The target is an HPt domain-containing protein from Chloroflexota.

Target sequence: MTQSYADKDSTTLPIWDRAAALRRLDGDEALLSELMDMLLNQIEEGIAHFAEAIERGDARGVEQTAHSLKGASASLGAERFRQCAFHLEQIGRSGDLSDAANALAKLREEAHLLRQAFRS

Starting nanobody, numbered sequentially along the chain: QVQLVESGGGLVQAGGSLRLSCAASGFTGIILNMAWYRQAPGKEREWVAAILVRKGNARYADSVKGRFTISRDNAKNTVYLQMNSLKPEDTAVYYCNVLVWDEDGELERYWGQGTQVTVSA

The two are predicted to dock like this:
């Protein structure tokens, strides 16, 4: 585990803050495992929705999908992923999707890292 | 609007039993977990028992394992706490809690008003 706080928002935070998530859930390990499974499935579905919305120029669809993923990831100790979702939300809110594909690529990379962290 | 209605509290002698129930209604998200917490006067609220709505797993605080049983009725969105071998230290207000995954992706907790359990020596 390596973090840099210098200049990259994803490199100053853990991929998954399990301890924080567990404390929020009052130490309930089974609940945490269930909620992480649900979050990761929702992220996978969200990635498909992002791709579709970007292809058709649907900025509202990008914003709405990102808003939902932002909330869920914040609740479960996934701040790096949340920041990626927030970035896509801002892109969708702006109405200008020119950076959306690159932002989605970064979000997909962080989703992969999060899934690996949960399964390890 | 979400409503949680607890019942079944009361006064009982040590070694006795009580059965608490909590009916949940009015929610617009997915209920993920139903739980019981308790709070004695001047103390922090503490987790007692919980049950996952989808999988049905029950979990218990160490202080109540073997004495308390949580269960639920899927058809009614109702959770129960069977409390056996009660001790004076179980005296507290017992609160029902549901954890909901709301439509904005946020985890929200909802609490009932509480039901008093008093265990006399």
């Amino acid at each position: 585990m390596t973090q840099s706080y210098a200049d990259k928002d994803s490199t100053t935070l853990p991929i998954w803050d399990r301890a924080a998530a567990l404390r929020r859930l009052d130490g309930d390990e089974a609940l945490l495992s269930e909620l992480m499974d649900m979050l990761l499935n929702q992220i996978e579905e969200g990635i498909a929705h992002f791709a579709e919305a970007i292809e058709r120029g649907d900025a509202r669809g990008v914003e709405q999908t990102a808003h939902s993923l932002k909330g869920a990831s914040a609740s479960l100790g996934a701040e790096r992923f949340r920041q990626c979702a927030f970035h896509l939300e801002q892109i969708g809110r702006s109405g200008d999707l020119s950076d959306a594909a690159n932002a989605l690529a970064k979000l997909r990379e962080e989703a992969h890292l999060l899934r690996q962290a949960f399964r390890s | 609007q979400v409503q949680l209605v607890e019942s079944g509290g009361g006064l009982v002698q040590a070694g006795g039993s009580l059965r608490l129930s909590c009916a949940a209604s009015g929610f617009t998200g997915i209920i993920l977990n139903m739980a019981w917490y308790r709070q004695a006067p001047g103390k922090e609220r503490e987790w007692v028992a919980a049950i996952l709505v989808r999988k049905g797993n029950a979990r218990y605080a160490d202080s109540v394992k073997g004495r308390f049983t949580i269960s639920r009725d899927n058809a009614k969105n109702t959770v129960y706490l069977q409390m056996n071998s009660l001790k004076p230290e179980d005296t507290a207000v017992y609160y029902c809690n549901v954890l909901v995954w709301d439509e904005d992706g946020e985890l929200e907790r909802y609490w009932g008003q509480g039901t008093q359990v008093t265990v006399s020596a």

All structures and binding effects here are computed, and only experiments could confirm them.

## Step 1: Positions 104 and 109

Q: For the variant with D104L and R109L, both in CDR3, in which direction does binding move?

A: Downward, by prediction, so the starting nanobody remains the working design. The binder's Asp104 rests against target His67, which leucine only grazes. Its Arg109 brushes the target around Arg24 and Asp26, while leucine makes no lasting contact. Charged side chains may suit these polar surroundings better, though either replacement could be responsible.

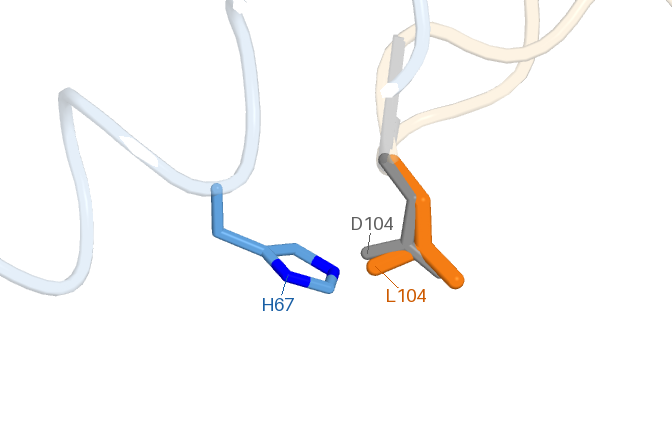
D104L beside target His67, with the old side chain gray, the new one orange and target residues blue. Each close-up shows one of several predicted models, with close polar atoms joined by dashes; the description keeps to bonds found in a majority of the models.

## Step 2: Position 105

Q: If G105N in CDR3 were the only difference, would binding remain the same?

A: Yes, it is predicted to stay about level, and the replacement is not kept. Asparagine preserves glycine's backbone hydrogen bond to target Ala72 and adds hydrogen bonding to target Ser68. Elsewhere, binder Tyr37 stops packing against target Asp26. The added bonds bring no evident net gain.

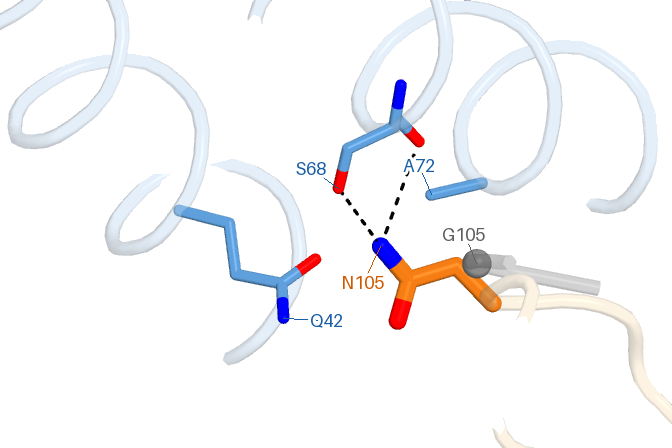
G105N with target Gln42, Ser68 and Ala72.

## Step 3: Position 32

Q: Does L32V in CDR1 give the target a stronger partner?

A: Yes, a stronger one in the model, and this becomes the working design. Valine sits against the same hydrophobic target residues as leucine, Leu35 and Met38, while binder Tyr37 loses its packing on target Asp26. The shorter side chain may fit more comfortably, but the contacts do not explain the gain.

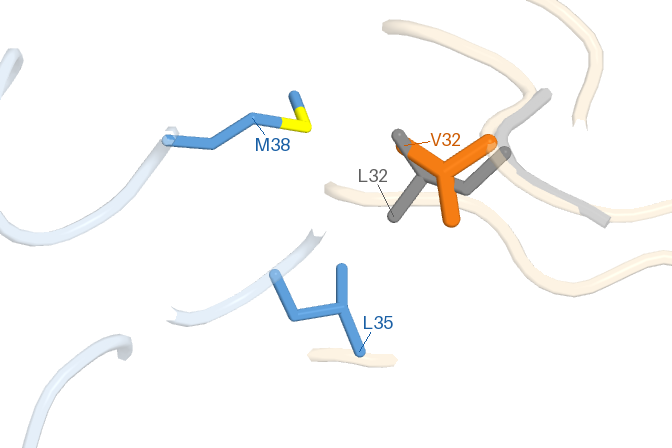
L32V with target Leu35 and Met38.

## Step 4: Position 33

Q: Suppose N33Q is introduced into CDR1. What happens to binding?

A: Little change is expected, so the working design keeps Asn33. Both amide side chains lie against target Leu31. Binder Gly105 gains a backbone hydrogen bond to target Ser75, while binder Tyr37 loses its hydrogen bond to target Asp26 and binder Leu107 leaves target Leu76. These shifts may roughly cancel.

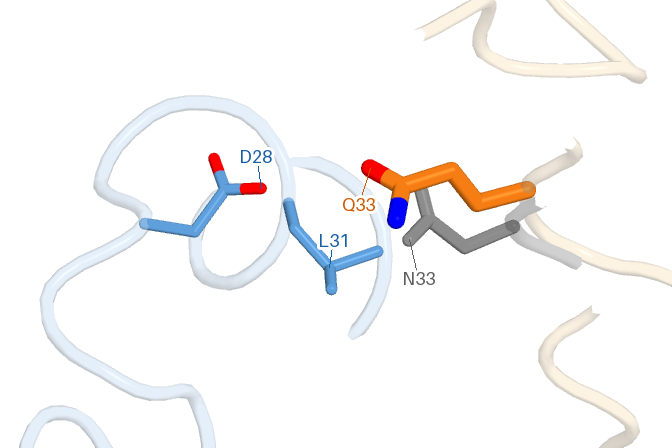
N33Q with target Asp28 and Leu31.

## Step 5: Positions 50, 52 and 101

Q: Do A50G and L52S in CDR2, with W101I in CDR3, make the binder less effective?

A: No, it is modelled as about equally effective, and none is carried forward. Binder Trp101 covers a largely hydrophobic target patch including Leu35, Met38 and Ala72, whereas isoleucine scarcely reaches Met38. Ser52 trades leucine's packing on target Ala30, Leu31 and Glu34 for a hydrogen bond to Glu34, and Gly50 gives up a faint contact with target Asp28.

Binder Arg54 and Lys55 also lose their salt bridges to target Glu34, though binder Arg109 gains a hydrogen bond to the backbone of target Arg24. The contacts leave it unclear why so many losses cost so little.

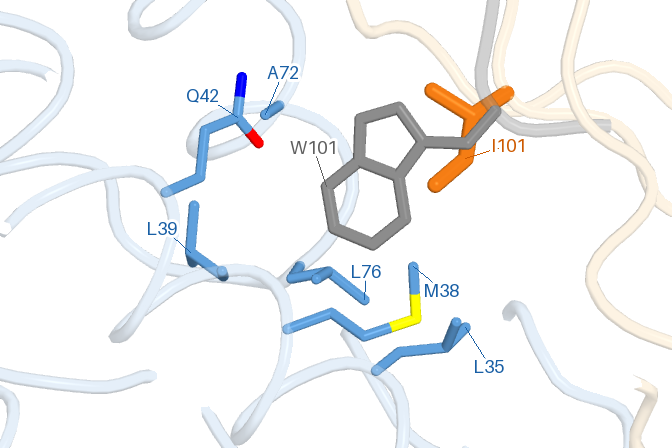
W101I with target Leu35, Met38, Leu39, Gln42, Ala72 and Leu76.

## Step 6: Position 59

Q: Is R59L in CDR2 favorable or unfavorable for binding?

A: Strongly unfavorable in the prediction, so Arg59 stays. This binder arginine forms a salt bridge with Asp28 in a target loop and leans on target Ala30. Leucine hardly reaches either, and binder Tyr37 loses its hydrogen bond to target Asp26. The acidic loop seems to call for a long, positively charged partner.

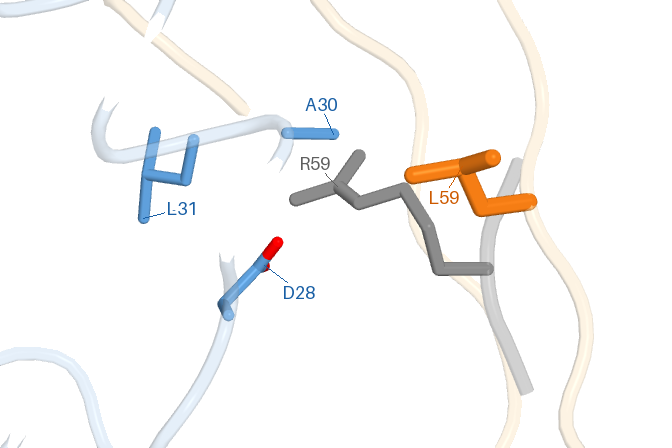
R59L with target Asp28, Ala30 and Leu31.

## Step 7: Positions 52 and 105

Q: Which way does binding go with L52A in CDR2 and G105N in CDR3?

A: Predicted binding deteriorates, and the pair is dropped. Alanine gives up leucine's packing on target Ala30 and Leu31 and only skims Glu34, while binder Lys55 loses its salt bridge to that glutamate. Asn105 again hydrogen bonds to target Ser68. Since G105N was neutral earlier, L52A is the likelier cause, although the serine variant in step 5 shows that leucine is not indispensable here.

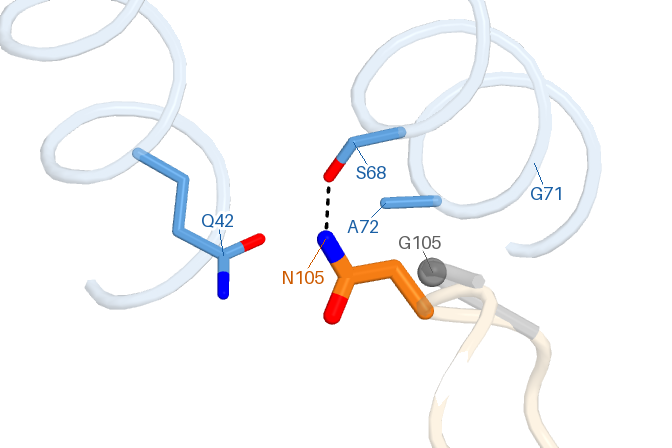
G105N with target Gln42, Ser68, Gly71 and Ala72.

## Step 8: Positions 33 and 103

Q: With N33V in CDR1 and E103K in CDR3, would binding stay the same?

A: No, it is computed to fall sharply, and neither is kept. Valine extends asparagine's contact with target Leu31 to Leu35. Binder Glu103 only brushes target Ser68, while lysine hydrogen bonds through its backbone to target His67. However, binder Leu52 lifts off target Ala30 and Leu31, and binder Arg54 loses its salt bridge to target Glu34. Disturbing CDR2 may outweigh the local gains.

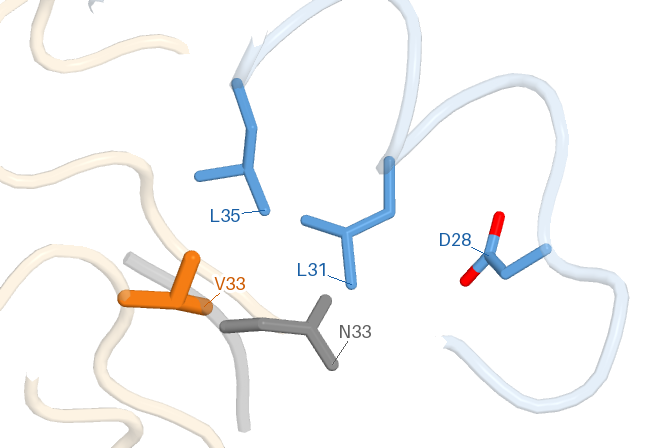
N33V with target Asp28, Leu31 and Leu35.

## Step 9: Positions 55 and 107

Q: Do K55L in CDR2 and L107H in CDR3 make a stronger partner for the target?

A: No, a much weaker one by prediction, so the working design stands. The nanobody docks differently. Binder Lys55 forms salt bridges with target Glu34 and Asp37, but leucine lands elsewhere, by target Gln42 and Ser68. His107 abandons leucine's contacts with target Leu35 and Leu76 and hydrogen bonds to target Arg24. Removing a charged and a hydrophobic anchor together may unsettle the original orientation.

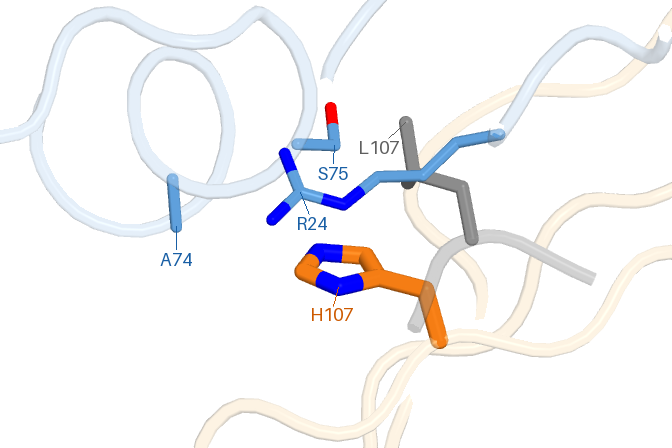
L107H with target Arg24, Ala74 and Ser75, the old binder laid onto the new pose.

## Step 10: Position 105

Q: Suppose G105V goes into CDR3. What becomes of binding?

A: Probably little, according to the model, and Gly105 stays. Valine loses the backbone hydrogen bond to target Ala72 without finding another stable contact, and binder Asp104 slips off target His67. Those contacts appear dispensable in this setting.

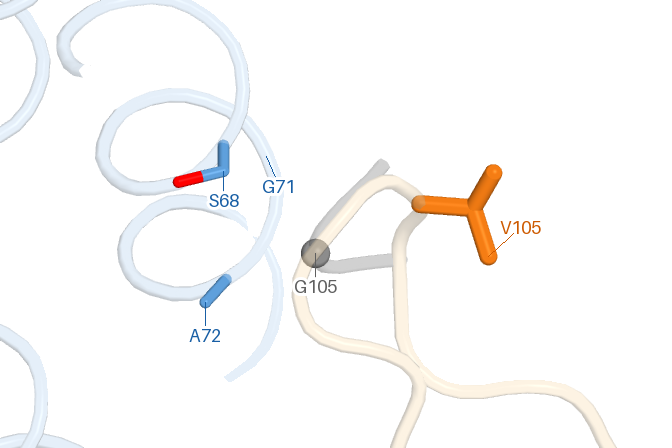
G105V with target Ser68, Gly71 and Ala72.

## Step 11: Position 33

Q: Does N33I in CDR1 make the binder less effective?

A: Yes, far less effective in the prediction, and it is set aside. Isoleucine still meets target Leu31, but binder Leu52 loses target Ala30 and Leu31, as it did in the valine variant. Binder Tyr37 also loses its hydrogen bond to target Asp26. Since glutamine is tolerated, the trouble may be a hydrophobic side chain that branches near the backbone and crowds its neighbors.

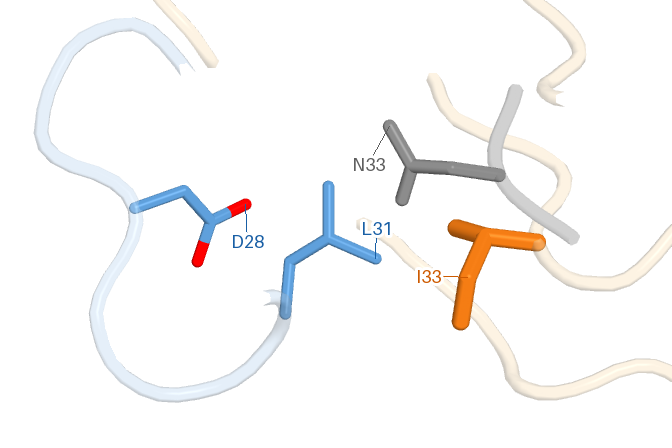
N33I with target Asp28 and Leu31.

## Step 12: Positions 32, 55 and 109

Q: Is the combination of V32T in CDR1, K55L in CDR2 and R109H in CDR3 favorable or unfavorable?

A: It is predicted to be unfavorable, and all are discarded. Threonine keeps valine's contacts with target Leu35 and Met38 but brings a hydroxyl to that nonpolar surface. Leu55 lies against target Glu34 without lysine's salt bridges to Glu34 and Asp37. His109 loses arginine's light contact around target Asp26. Lost charge pairing is a plausible cause, though no replacement is isolated.

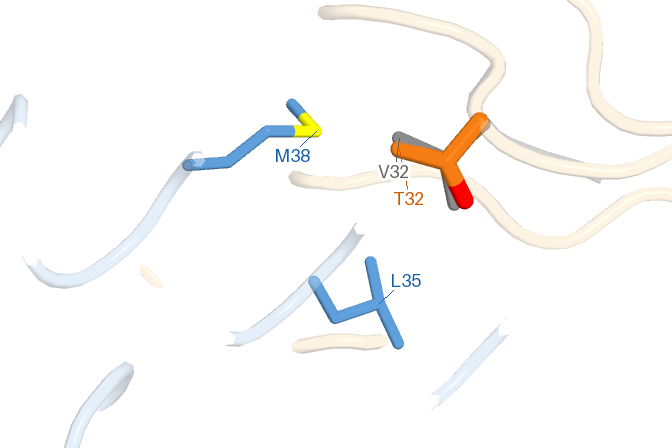
V32T with target Leu35 and Met38.

## Step 13: Positions 101 and 105

Q: In which direction does binding change with W101F and G105N, both in CDR3?

A: Upward, in the model, and both enter the working design. Phenylalanine retains tryptophan's contacts with target Leu35, Met38 and Ala72 while releasing Leu39, Gln42 and Leu76. Asn105 keeps glycine's backbone bond to Ala72 and hydrogen bonds to target Ser68 and now Gln42 as well. G105N alone was neutral earlier, so the smaller ring may give asparagine room to reach Gln42, but W101F is not tested alone.

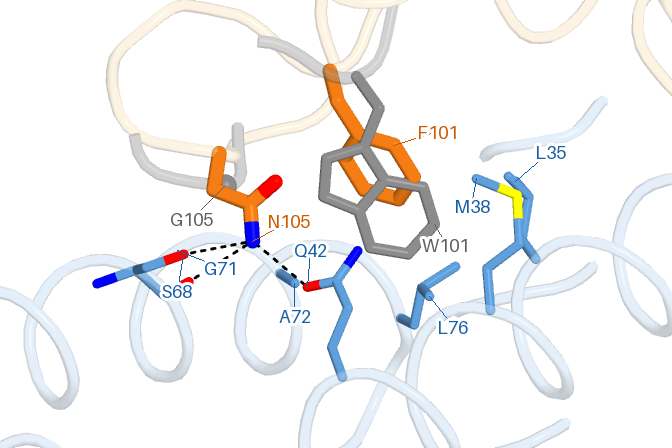
W101F and G105N with target Leu35, Met38, Gln42, Ser68, Gly71, Ala72 and Leu76.

## Step 14: Positions 54 and 109

Q: If R54Y in CDR2 and R109H in CDR3 were the only differences, would binding hold steady?

A: No, a large decrease is expected, so both arginines stay. In the working design, binder Arg54 forms a salt bridge with target Glu34, and binder Arg109 now forms one with target Asp26. Tyrosine makes no persistent contact, and histidine merely grazes target Arg24 and Leu25. Losing both charge pairs probably explains the drop.

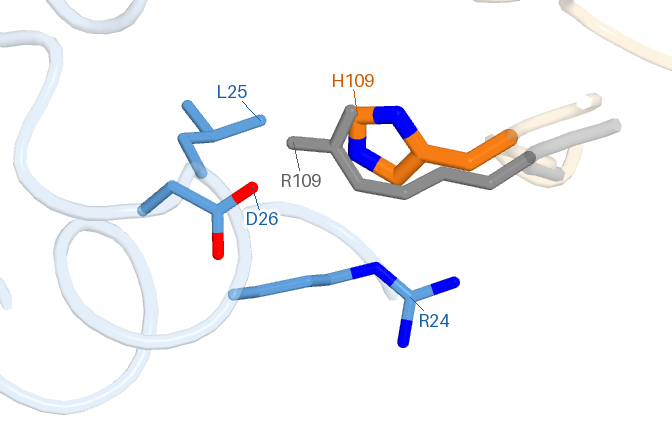
R109H with target Arg24, Leu25 and Asp26.

## Step 15: Positions 30, 33 and 99

Q: Do I30P and N33Q in CDR1, with L99Y in CDR3, give the target a stronger partner?

A: Yes, a stronger one by prediction, and all are kept. Tyr99 extends leucine's packing on target Leu31 to Leu25. Gln33 stays against Leu31 and, being longer than asparagine, reaches target Asp28 with a hydrogen bond. Neither isoleucine nor proline at binder position 30 stably contacts the target, so any effect there is probably indirect.

The gain comes despite lost contacts from binder Tyr37, Phe101 and Leu107 to target Asp26, Ala72 and Ser75, respectively. N33Q alone was neutral earlier, and no single replacement can take the credit.

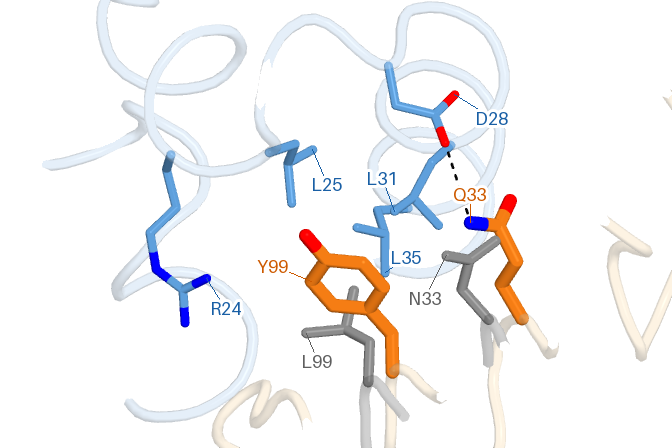
L99Y and N33Q with target Arg24, Leu25, Asp28, Leu31 and Leu35.

## What this target wants from a binder

The best design carries I30P, L32V, N33Q, L99Y, W101F and G105N. It is predicted to bind far better than the starting nanobody, with a confidently modelled interface.

Final sequence: QVQLVESGGGLVQAGGSLRLSCAASGFTGPIVQMAWYRQAPGKEREWVAAILVRKGNARYADSVKGRFTISRDNAKNTVYLQMNSLKPEDTAVYYCNVYVFDEDNELERYWGQGTQVTVSA

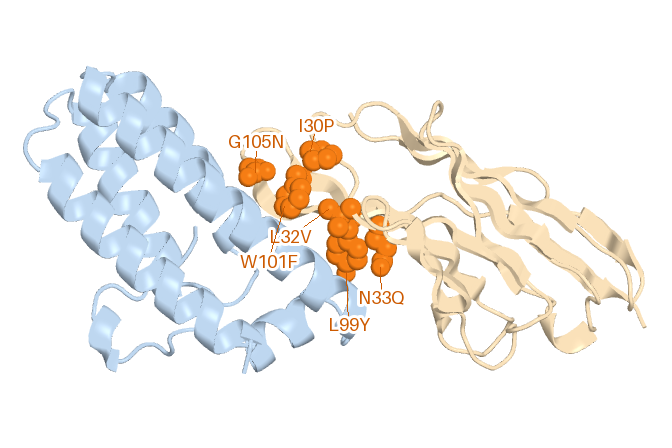
The whole final complex, with the target pale blue, the binder pale orange and side chains that differ from the start as orange spheres.

The predictions favor positive charges facing the target's acidic residues: binder Arg59 at Asp28, Arg54 at Glu34, Lys55 at Glu34 and Asp37, and Arg109 at Asp26. Arg59 has the clearest support, having been replaced alone.

Against the target's hydrophobic surface of Leu25, Leu31, Leu35 and Met38, they favor a compact valine at binder position 32, alongside Leu52, Leu107 and aromatic rings at 99 and 101. Amide side chains suit the polar edges, with binder Gln33 reaching target Asp28 and binder Asn105 reaching target Gln42 and Ser68, though each appears in an improved design only with other replacements.

The predictions argue against removing the positive charges, placing isoleucine or probably valine at binder position 33, and shrinking Leu52 to alanine. They also discourage judging a replacement by its own contacts alone, since a local gain can come with losses in a neighboring loop.